# Fitting an antibody Fv to the charged helices of a DUF47 protein

A protein surface crowded with charges is hard to grip. Every charge that a binder covers loses some of its water and needs a partner in return, and a side chain that attracts one residue may repel its neighbor. The site on this DUF47 domain-containing protein posed that problem: it was mostly helical, with glutamates, arginines and lysines surrounding a few nonpolar residues.

Target sequence: MKLSLVPRERRFYDLFKQQGQLVSETLTELSKSLLEGRSRHPRLRDLEHRCDDVTHEIYELVNRTFVAPMESEDILLLASTVDDVVDLAEEVGDKMELYRVTEVTEPAKAFGECLAEAGIELARALEDLESFNELEARRLEIHRLENEGDRISREALGAMFEGNGLSAAHLIKWKDLYDLLEETMDTCEHVANVLETISIKNA

Starting Fv: VH: QVQLVQSGAEVKKPGASVKVSCKAFGYTFIFHDIHWVRQAPGQGLEWVGWIYPNDGNTNYAQKFQGRVTMTRDTSISTAYMELSRLRSDDTAVYYCARFSEFPDAPGGFAYWGQGTMVTVSS VL: DIQMTQSPSSVSASVGDRVTIACRASQSRIYYFNWYQQRPGKAPQLLIYAATSLHSGVPSRFSGSGSGTDFTLTINSLQPEDFATYYCQQDYRLIATFGGGTKLEIK

Predicted complex (target, then binder):
């Protein structure tokens, strides 16, 4: 006799896989926007709304599930932290549109590529949530990408204050955008750290 | 249901231009790039470029720079690819394609037009 | 531009056989890596996305593997409908690139 009496356990894993797909798609779309020098905000907002719907479904499933595959607090933290990555990426797109960005700095383009790579790693980690397959390697790669992002933004910010003829508005705009990119990557790393904690608890 | 419907076959002489249309259905047209891919008879797939319908931004394969122009009309959800100074080796089926999106396979060209045969002969 | 080298260019096989198709990228940096099936006179159909994930409705006899520069499509227990041409494709920095194709023919 198979023990298949807990179908909602499978549903949690499916929903987290869906969140991961949305993170990867969103961060790839953000990277395209930065490479083009144009905001893709309408698409990013659509992705944010879709991720919010999946996150809400996870919250509802927690409330209805008697036996979850992991602690409810961990499920809620993972779901909300993943959702925050998408929210922040949408905010970058919103700010690019608001500030009428038409020329993106080379450091911001490079930062966007790091974010897209982090999104791919997160999607794989969330797809493999049941097994934690290769989680440590993925977490280390996301940590490396976070370190690279910090280096990029630190160098870019320093270089901006050496420049002549840059307006205060230009400096404020790019300082704000770099801070938001950094927060997005920090949140990607936070997801990876939450996953590591979950894996230790469920080993 | 996402669908891409292309204009009909074209026969052109060398040196002419051709403009192929791709009408999109079943999704928000401005959200997704439209890619163009061609295939000469008996040959493989060759990427031509893409257009982002929201703002009309384009990216062309280096081979087609200077000969291809991609445009769109968002009021009728239609993308266009125009290829100028046609040569006999431009004879191919021209496809428009779009990447998949969540909840389907995110990434990869999941949606293709039926193809438009363009024949260039003297 | 990134180049995609696909091998073999053709393969003959019988129904029930196992077939492996290889694809090599000229650079290791890849956002997405995909496989397509194309039947004569038809548009290509997405088979595998993100190197290893089956597109909706694709039979489990298809599998993708690989990372970095080397990728493989495997078809277990060939069926009559599997005789087609197969393409790999990647995108990186807004550019999509296809492999040269592999024609799978019935022996």
């Amino acid at each position: 006799m198979k023990l298949s009496l807990v179908p909602r356990e499978r549903r949690f894993y499916d929903l987290f896989k869906q969140q991961g797909q949305l993170v990867s798609e969103t961060l790839t779309e953000l990277s395209k926007s930065l490479l083009e020098g144009r905001s893709r905000h309408p698409r990013l907002r659509d992705l944010e709304h879709r991720c919010d719907d999946v996150t809400h479904e996870i919250y509802e499933l927690v409330n209805r599930t008697f036996v979850a595959p992991m602690e409810s607090e961990d499920i809620l933290l993972l779901a909300s932290t993943v959702d925050d990555v998408v929210d922040l990426a949408e905010e970058v797109g919103d700010k690019m549109e608001l500030y009428r960005v038409t020329e993106v700095t080379e450091p911001a383009k490079a930062f966007g590529e790091c974010l897209a790579e982090a999104g791919i790693e997160l999607a794989r980690a969330l797809e493999d949530l049941e097994s934690f397959n290769e989680l440590e390697a993925r977490r280390l790669e996301i940590h490396r990408l976070e370190n690279e992002g910090d280096r990029i933004s630190r160098e870019a910010l320093g270089a901006m204050f050496e420049g002549n003829g840059l307006s205060a508005a230009h400096l404020i705009k790019w300082k704000d955008l770099y801070d938001l990119l950094e927060e997005t990557m920090d949140t990607c790393e936070h997801v990876a750290n939450v996953l590591e904690t979950i894996s230790i608890k469920n080993a | 249901q996402v669908q891409l419907v292309q204009s009909g076959a074209e026969v052109k002489k060398p040196g002419a231009s051709v403009k192929v249309s791709c009408k999109a259905f079943g999704y928000t047209f401005i959200f997704h790039d439209i890619h163009w891919v061609r295939q000469a008879p008996g040959q493989g797939l060759e990427w031509v470029g893409w257009i982002y319908p929201n703002d009309g931004n384009t990216n062309y394969a280096q081979k087609f720079q200077g000969r291809v122009t991609m445009t769109r009309d968002t009021s009728i959800s239609t993308a266009y690819m125009e290829l100028s100074r046609l040569r006999s080796d431009d004879t191919a089926v021209y496809y428009c394609a779009r990447f998949s999106e969540f909840p389907d396979a995110p990434g990869g060209f999941a949606y293709w037009g039926q193809g438009t045969m363009v024949t260039v002969s003297s | 531009d990134i180049q995609m080298t696909q091998s073999p260019s053709s393969v003959s096989a019988s129904v029930g056989d196992r077939v492996t198709i290889a694809c090599r990228a000229s650079q290791s940096r890849i956002y997405y890596f995909n496989w397509y099936q194309q039947r004569p006179g038809k548009a290509p159909q997405l088979l595998i996305y993100a190197a290893t994930s089956l597109h909706s409705g694709v039979p489990s006899r298809f599998s993708g593997s690989g990372s970095g520069t080397d990728f493989t499509l495997t078809i277990n227990s060939l069926q009559p409908e599997d005789f087609a041409t197969y393409y790999c494709q990647q995108d990186y920095r807004l550019i999509a690139t296809f492999g040269g194709g592999t024609k799978l023919e019935i022996k």

Antibody residues are marked heavy or light, and all others belong to the target. Numbering runs sequentially along each chain and follows no antibody scheme. Each substitution was made on the template, meaning the best design up to that point, and judged against it. All structures and shifts in binding were computed predictions, unchecked by experiment.

## Trial 1: light L94I

Light L94I, in CDR-L3, gave a predicted binder about as good as the starting Fv. Leucine had rested against K32, L35 and E36, whereas isoleucine, which branches closer to the backbone, reached only K32. The reduced packing carried no evident cost, and the template kept leucine.

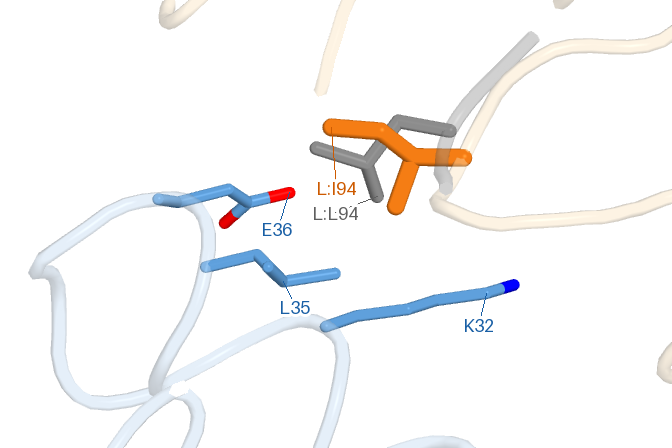
Light L94I beside target K32, L35 and E36, with the old side chain gray, the new one orange and target residues blue. These views use one predicted model apiece and draw its polar contacts as dashes; the description keeps to bonds found in a majority of the models.

## Trial 2: heavy D55P

With heavy D55P in CDR-H2, the Fv became a poorer predicted binder. Aspartate had both touched R38 and formed a salt bridge with it. Proline preserved only the touch, so the missing charge pair was a likely cause, though its ring may also have strained the loop.

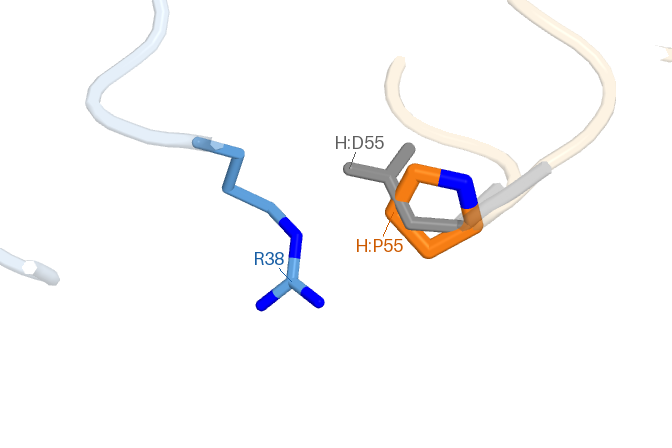
Heavy D55P beside target R38.

## Trial 3: heavy D33S

The CDR-H1 substitution heavy D33S produced a far poorer predicted binder. Aspartate had formed a salt bridge with R40 while lying near the like-charged E36. The serine variant could not be placed reliably on the target, leaving its contacts unknown. The attraction to R40 plausibly mattered more than any repulsion from E36.

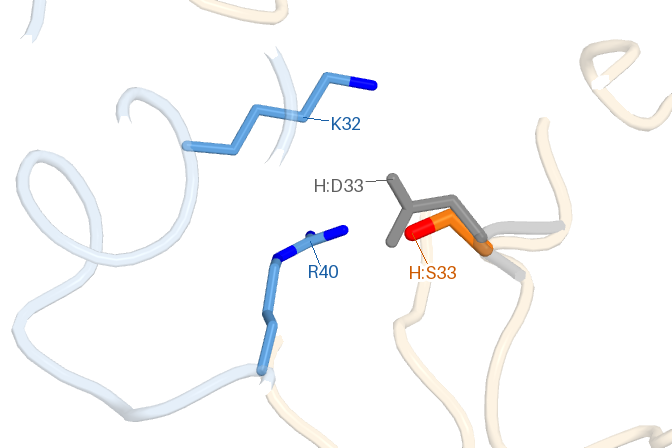
Heavy D33S laid onto the template's pose, with target K32 and R40.

## Trial 4: light A51G

Light A51G, in CDR-L2, made a better predicted binder and became the template. Alanine had only grazed R124, and glycine held no consistent contact. Elsewhere, light Y32 lost its hydrogen bond to T28, and heavy D55 came near the similarly charged E36. These contacts did not explain the gain; glycine's backbone freedom may have let the loop settle more comfortably.

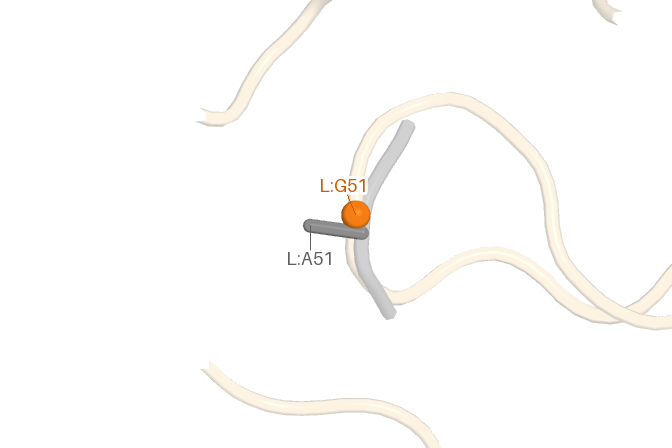
Light A51G, with the earlier binder laid onto the new pose and no target residue near enough to draw.

## Trial 5: heavy N54V

A poorer predicted binder resulted from heavy N54V in CDR-H2. Asparagine and valine both just brushed P42, and heavy D55 was no longer close to E36, so the contacts offered no clear cause. A nonpolar, beta-branched side chain may have fitted this loop position badly.

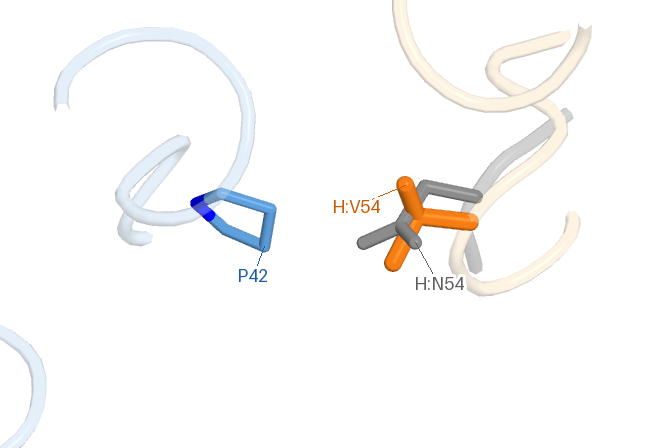
Heavy N54V beside target P42.

## Trial 6: heavy N57D

Heavy N57D, also in CDR-H2, left the Fv a much poorer predicted binder. Asparagine had lain against E36 and R38 and hydrogen-bonded to E36. Aspartate gained a salt bridge to R38 but lost the E36 contacts. Heavy D33 also came near E36, while light Y32 regained its bond to T28. Unlike an amide, a carboxylate cannot donate a hydrogen bond, and more negative charge around E36 probably outweighed the new bridge.

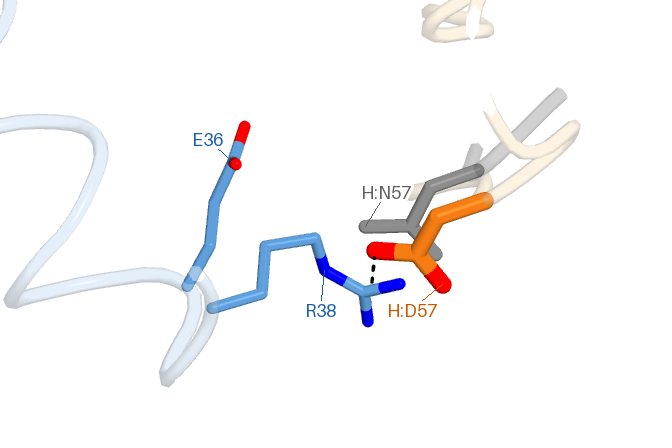
Heavy N57D with target E36 and R38.

## Trial 7: light Y32R

The light Y32R variant, altered in CDR-L1, was a comparable predicted binder, and the template stood. Tyrosine had made only glancing contact with S31, E113, A116 and E117; arginine did likewise with T28, S31 and A116. Heavy N57 gained a hydrogen bond to R38, but the new positive charge found no salt bridge despite the nearby glutamates.

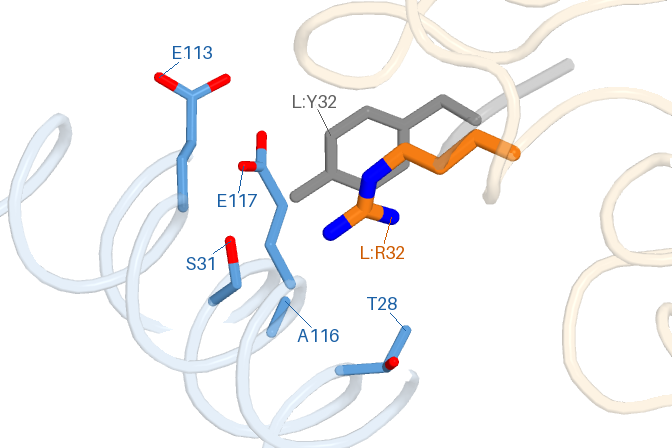
Light Y32R with target T28, S31, E113, A116 and E117.

## Trial 8: light S53N

Introducing light S53N into CDR-L2 gave a poorer predicted binder. Serine had hydrogen-bonded to R124, whereas asparagine merely skimmed K17 and E127. Heavy N57 also lost its bond to E36, although light Y32 recovered its bond to T28 and heavy D55 no longer neighbored E36. The short hydroxyl seemed to meet R124 better than the longer amide could.

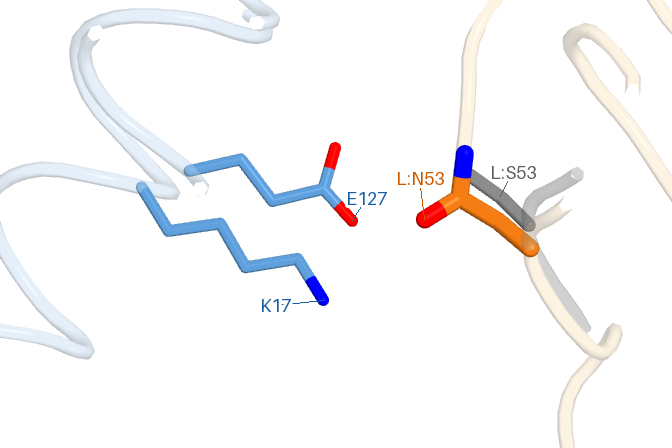
Light S53N with target K17 and E127, the earlier binder laid onto the new pose.

## Trial 9: heavy D104V

With heavy D104V in CDR-H3, the Fv was a better predicted binder. Aspartate had lacked a stable contact, but valine nestled against I120 and A123. Heavy A105 gained a backbone hydrogen bond to S24 and contact with E25, and heavy P106 reached T28. Heavy F102 meanwhile gave up Q18, L22 and its backbone bond to E25. Valine probably let the loop cover a nonpolar patch where burying a carboxylate would be costly. The substitution joined light A51G in the template.

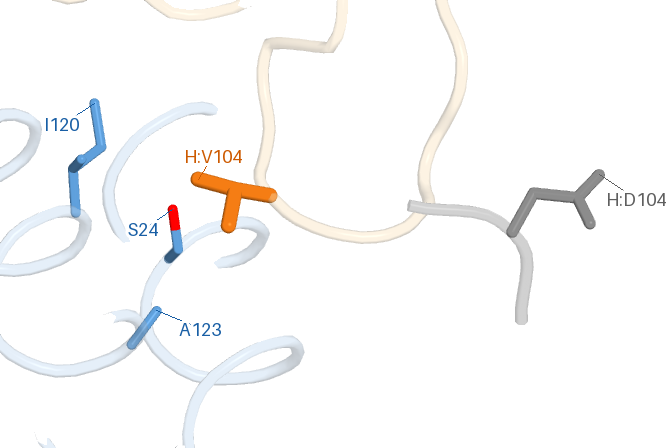
Heavy D104V with target S24, I120 and A123, the earlier binder laid onto the new pose.

## Trial 10: light L94W

Light L94W, in CDR-L3, yielded a far poorer predicted binder. Tryptophan retained leucine's contacts with K32 and L35 but exchanged E36 for T28. Heavy N57 lost its bond to E36, and heavy A105 lost its hold on S24 and E25. Since isoleucine had been tolerated here, the likely trouble was bulk, with the indole disturbing the fit of other loops.

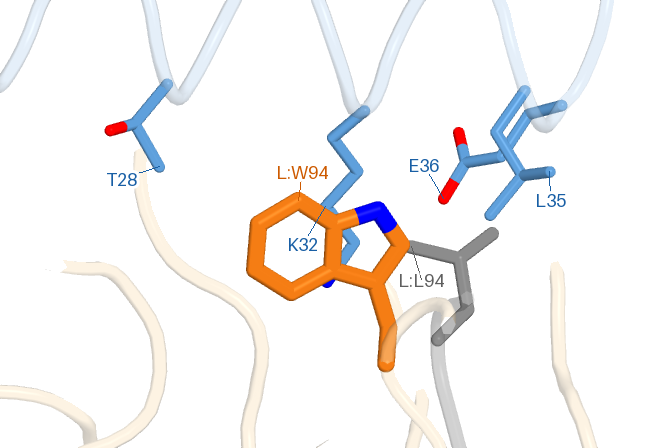
Light L94W with target T28, K32, L35 and E36.

## Trial 11: light R93Y

A much poorer predicted binder came from light R93Y in CDR-L3. Arginine had lain along L35 and formed salt bridges with E106 and E113. No dependable bound arrangement emerged for the variant. Tyrosine can supply packing but no positive charge, which suggested that pairing with these glutamates was important.

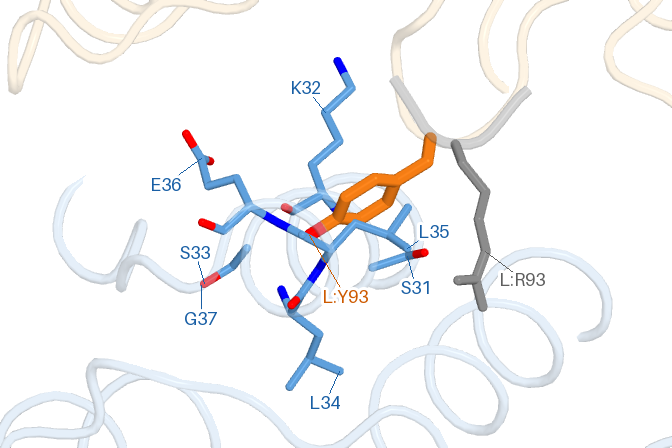
Light R93Y laid onto the template's pose, with target residues S31 through G37.

## Trial 12: heavy Y52K

Heavy Y52K, in CDR-H2, turned the Fv into a far poorer predicted binder. Tyrosine had rested against R40; with lysine, the modelled complex was too uncertain to assign contacts. Aromatic rings pack well against arginine, whereas lysine would presumably have brought a repelling charge to it.

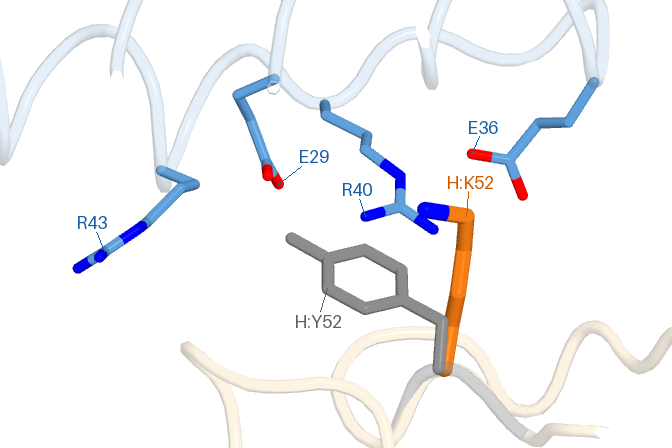
Heavy Y52K laid onto the template's pose, with target E29, E36, R40 and R43.

## Trial 13: heavy F99Y

The CDR-H3 substitution heavy F99Y made neither a clearly better nor a clearly poorer predicted binder. Phenylalanine had scarcely reached K32, and tyrosine made no lasting target contact. The added hydroxyl apparently had little to offer, and phenylalanine stayed.

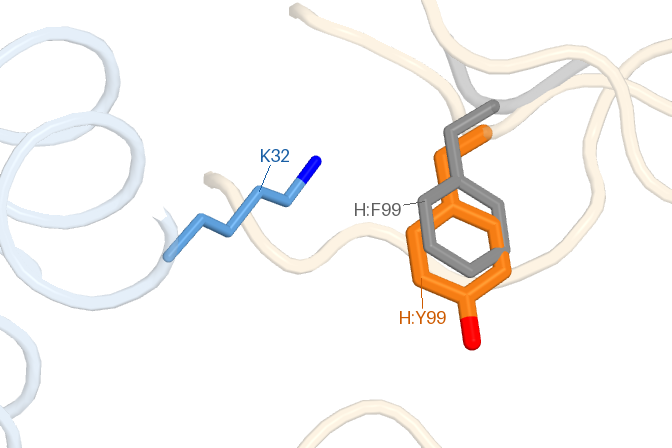
Heavy F99Y beside target K32.

## Trial 14: heavy E101D

Heavy E101D, also in CDR-H3, gave a roughly equivalent predicted binder and was not carried forward. Glutamate had bridged to R43 while sitting near the like-charged E25. The shorter aspartate only brushed E25, and heavy A105 lost its contacts with S24 and E25. Reduced repulsion may have offset those losses.

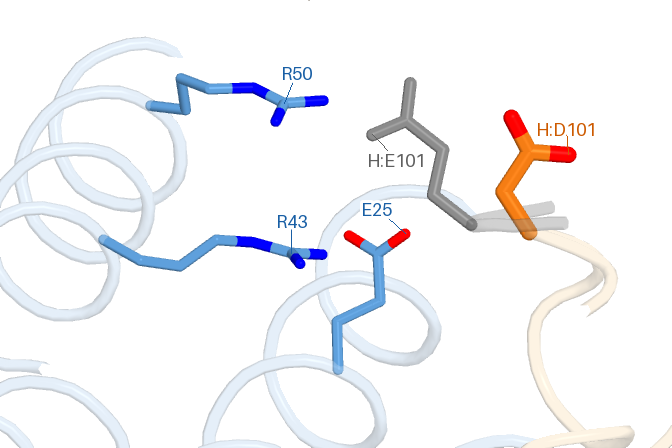
Heavy E101D with target E25, R43 and R50.

## Trial 15: heavy N54E

Placing heavy N54E in CDR-H2 produced a better predicted binder, which became the template. Glutamate packed against P42, which asparagine and valine had only grazed. Its longer chain probably supplied the reach while keeping a polar tip. The arginines in this region may have welcomed its charge, though no salt bridge appeared.

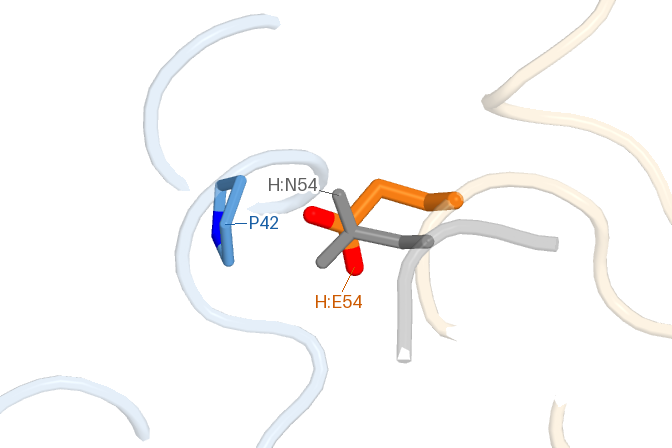
Heavy N54E beside target P42.

## The resulting design

The best design combined light A51G, heavy D104V and heavy N54E. It was a far better predicted binder than the starting Fv, and its interface was modelled with confidence.

Final Fv: VH: QVQLVQSGAEVKKPGASVKVSCKAFGYTFIFHDIHWVRQAPGQGLEWVGWIYPEDGNTNYAQKFQGRVTMTRDTSISTAYMELSRLRSDDTAVYYCARFSEFPVAPGGFAYWGQGTMVTVSS VL: DIQMTQSPSSVSASVGDRVTIACRASQSRIYYFNWYQQRPGKAPQLLIYAGTSLHSGVPSRFSGSGSGTDFTLTINSLQPEDFATYYCQQDYRLIATFGGGTKLEIK

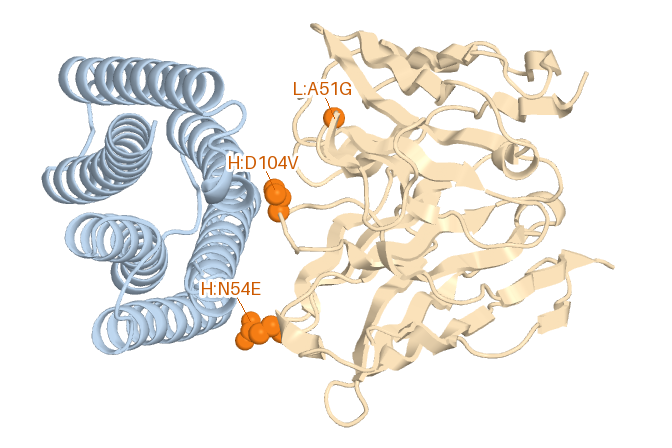
The whole final complex, with the target pale blue, the binder pale orange and side chains that differ from the start as orange spheres.

## What this target wanted from a binder

The predictions favored charges with specific partners: aspartate at heavy 33 for K32 and R40, aspartate at heavy 55 for R38, and arginine at light 93 for E106 and E113. They also favored an aromatic ring at heavy 52 against R40, a neutral amide at heavy 57 between E36 and R38, and a small hydroxyl side chain at light 53 for R124.

Predicted binding improved with a compact nonpolar residue at heavy 104 against I120 and A123, a long polar one at heavy 54 against P42, and, for less clear reasons, glycine at light 51. Light 94 suited a medium-sized aliphatic residue, while light 32, heavy 99 and heavy 101 each tolerated the one alternative tried. Heavy F31, light R29 and light Y31 also lined the interface, but their contributions went untested.

The changes to avoid, by these predictions, were removing the charges at heavy 33, heavy 55 or light 93, adding a like charge beside E36 or R40, putting valine at heavy 54, lengthening light 53, and crowding light 94 with a large ring.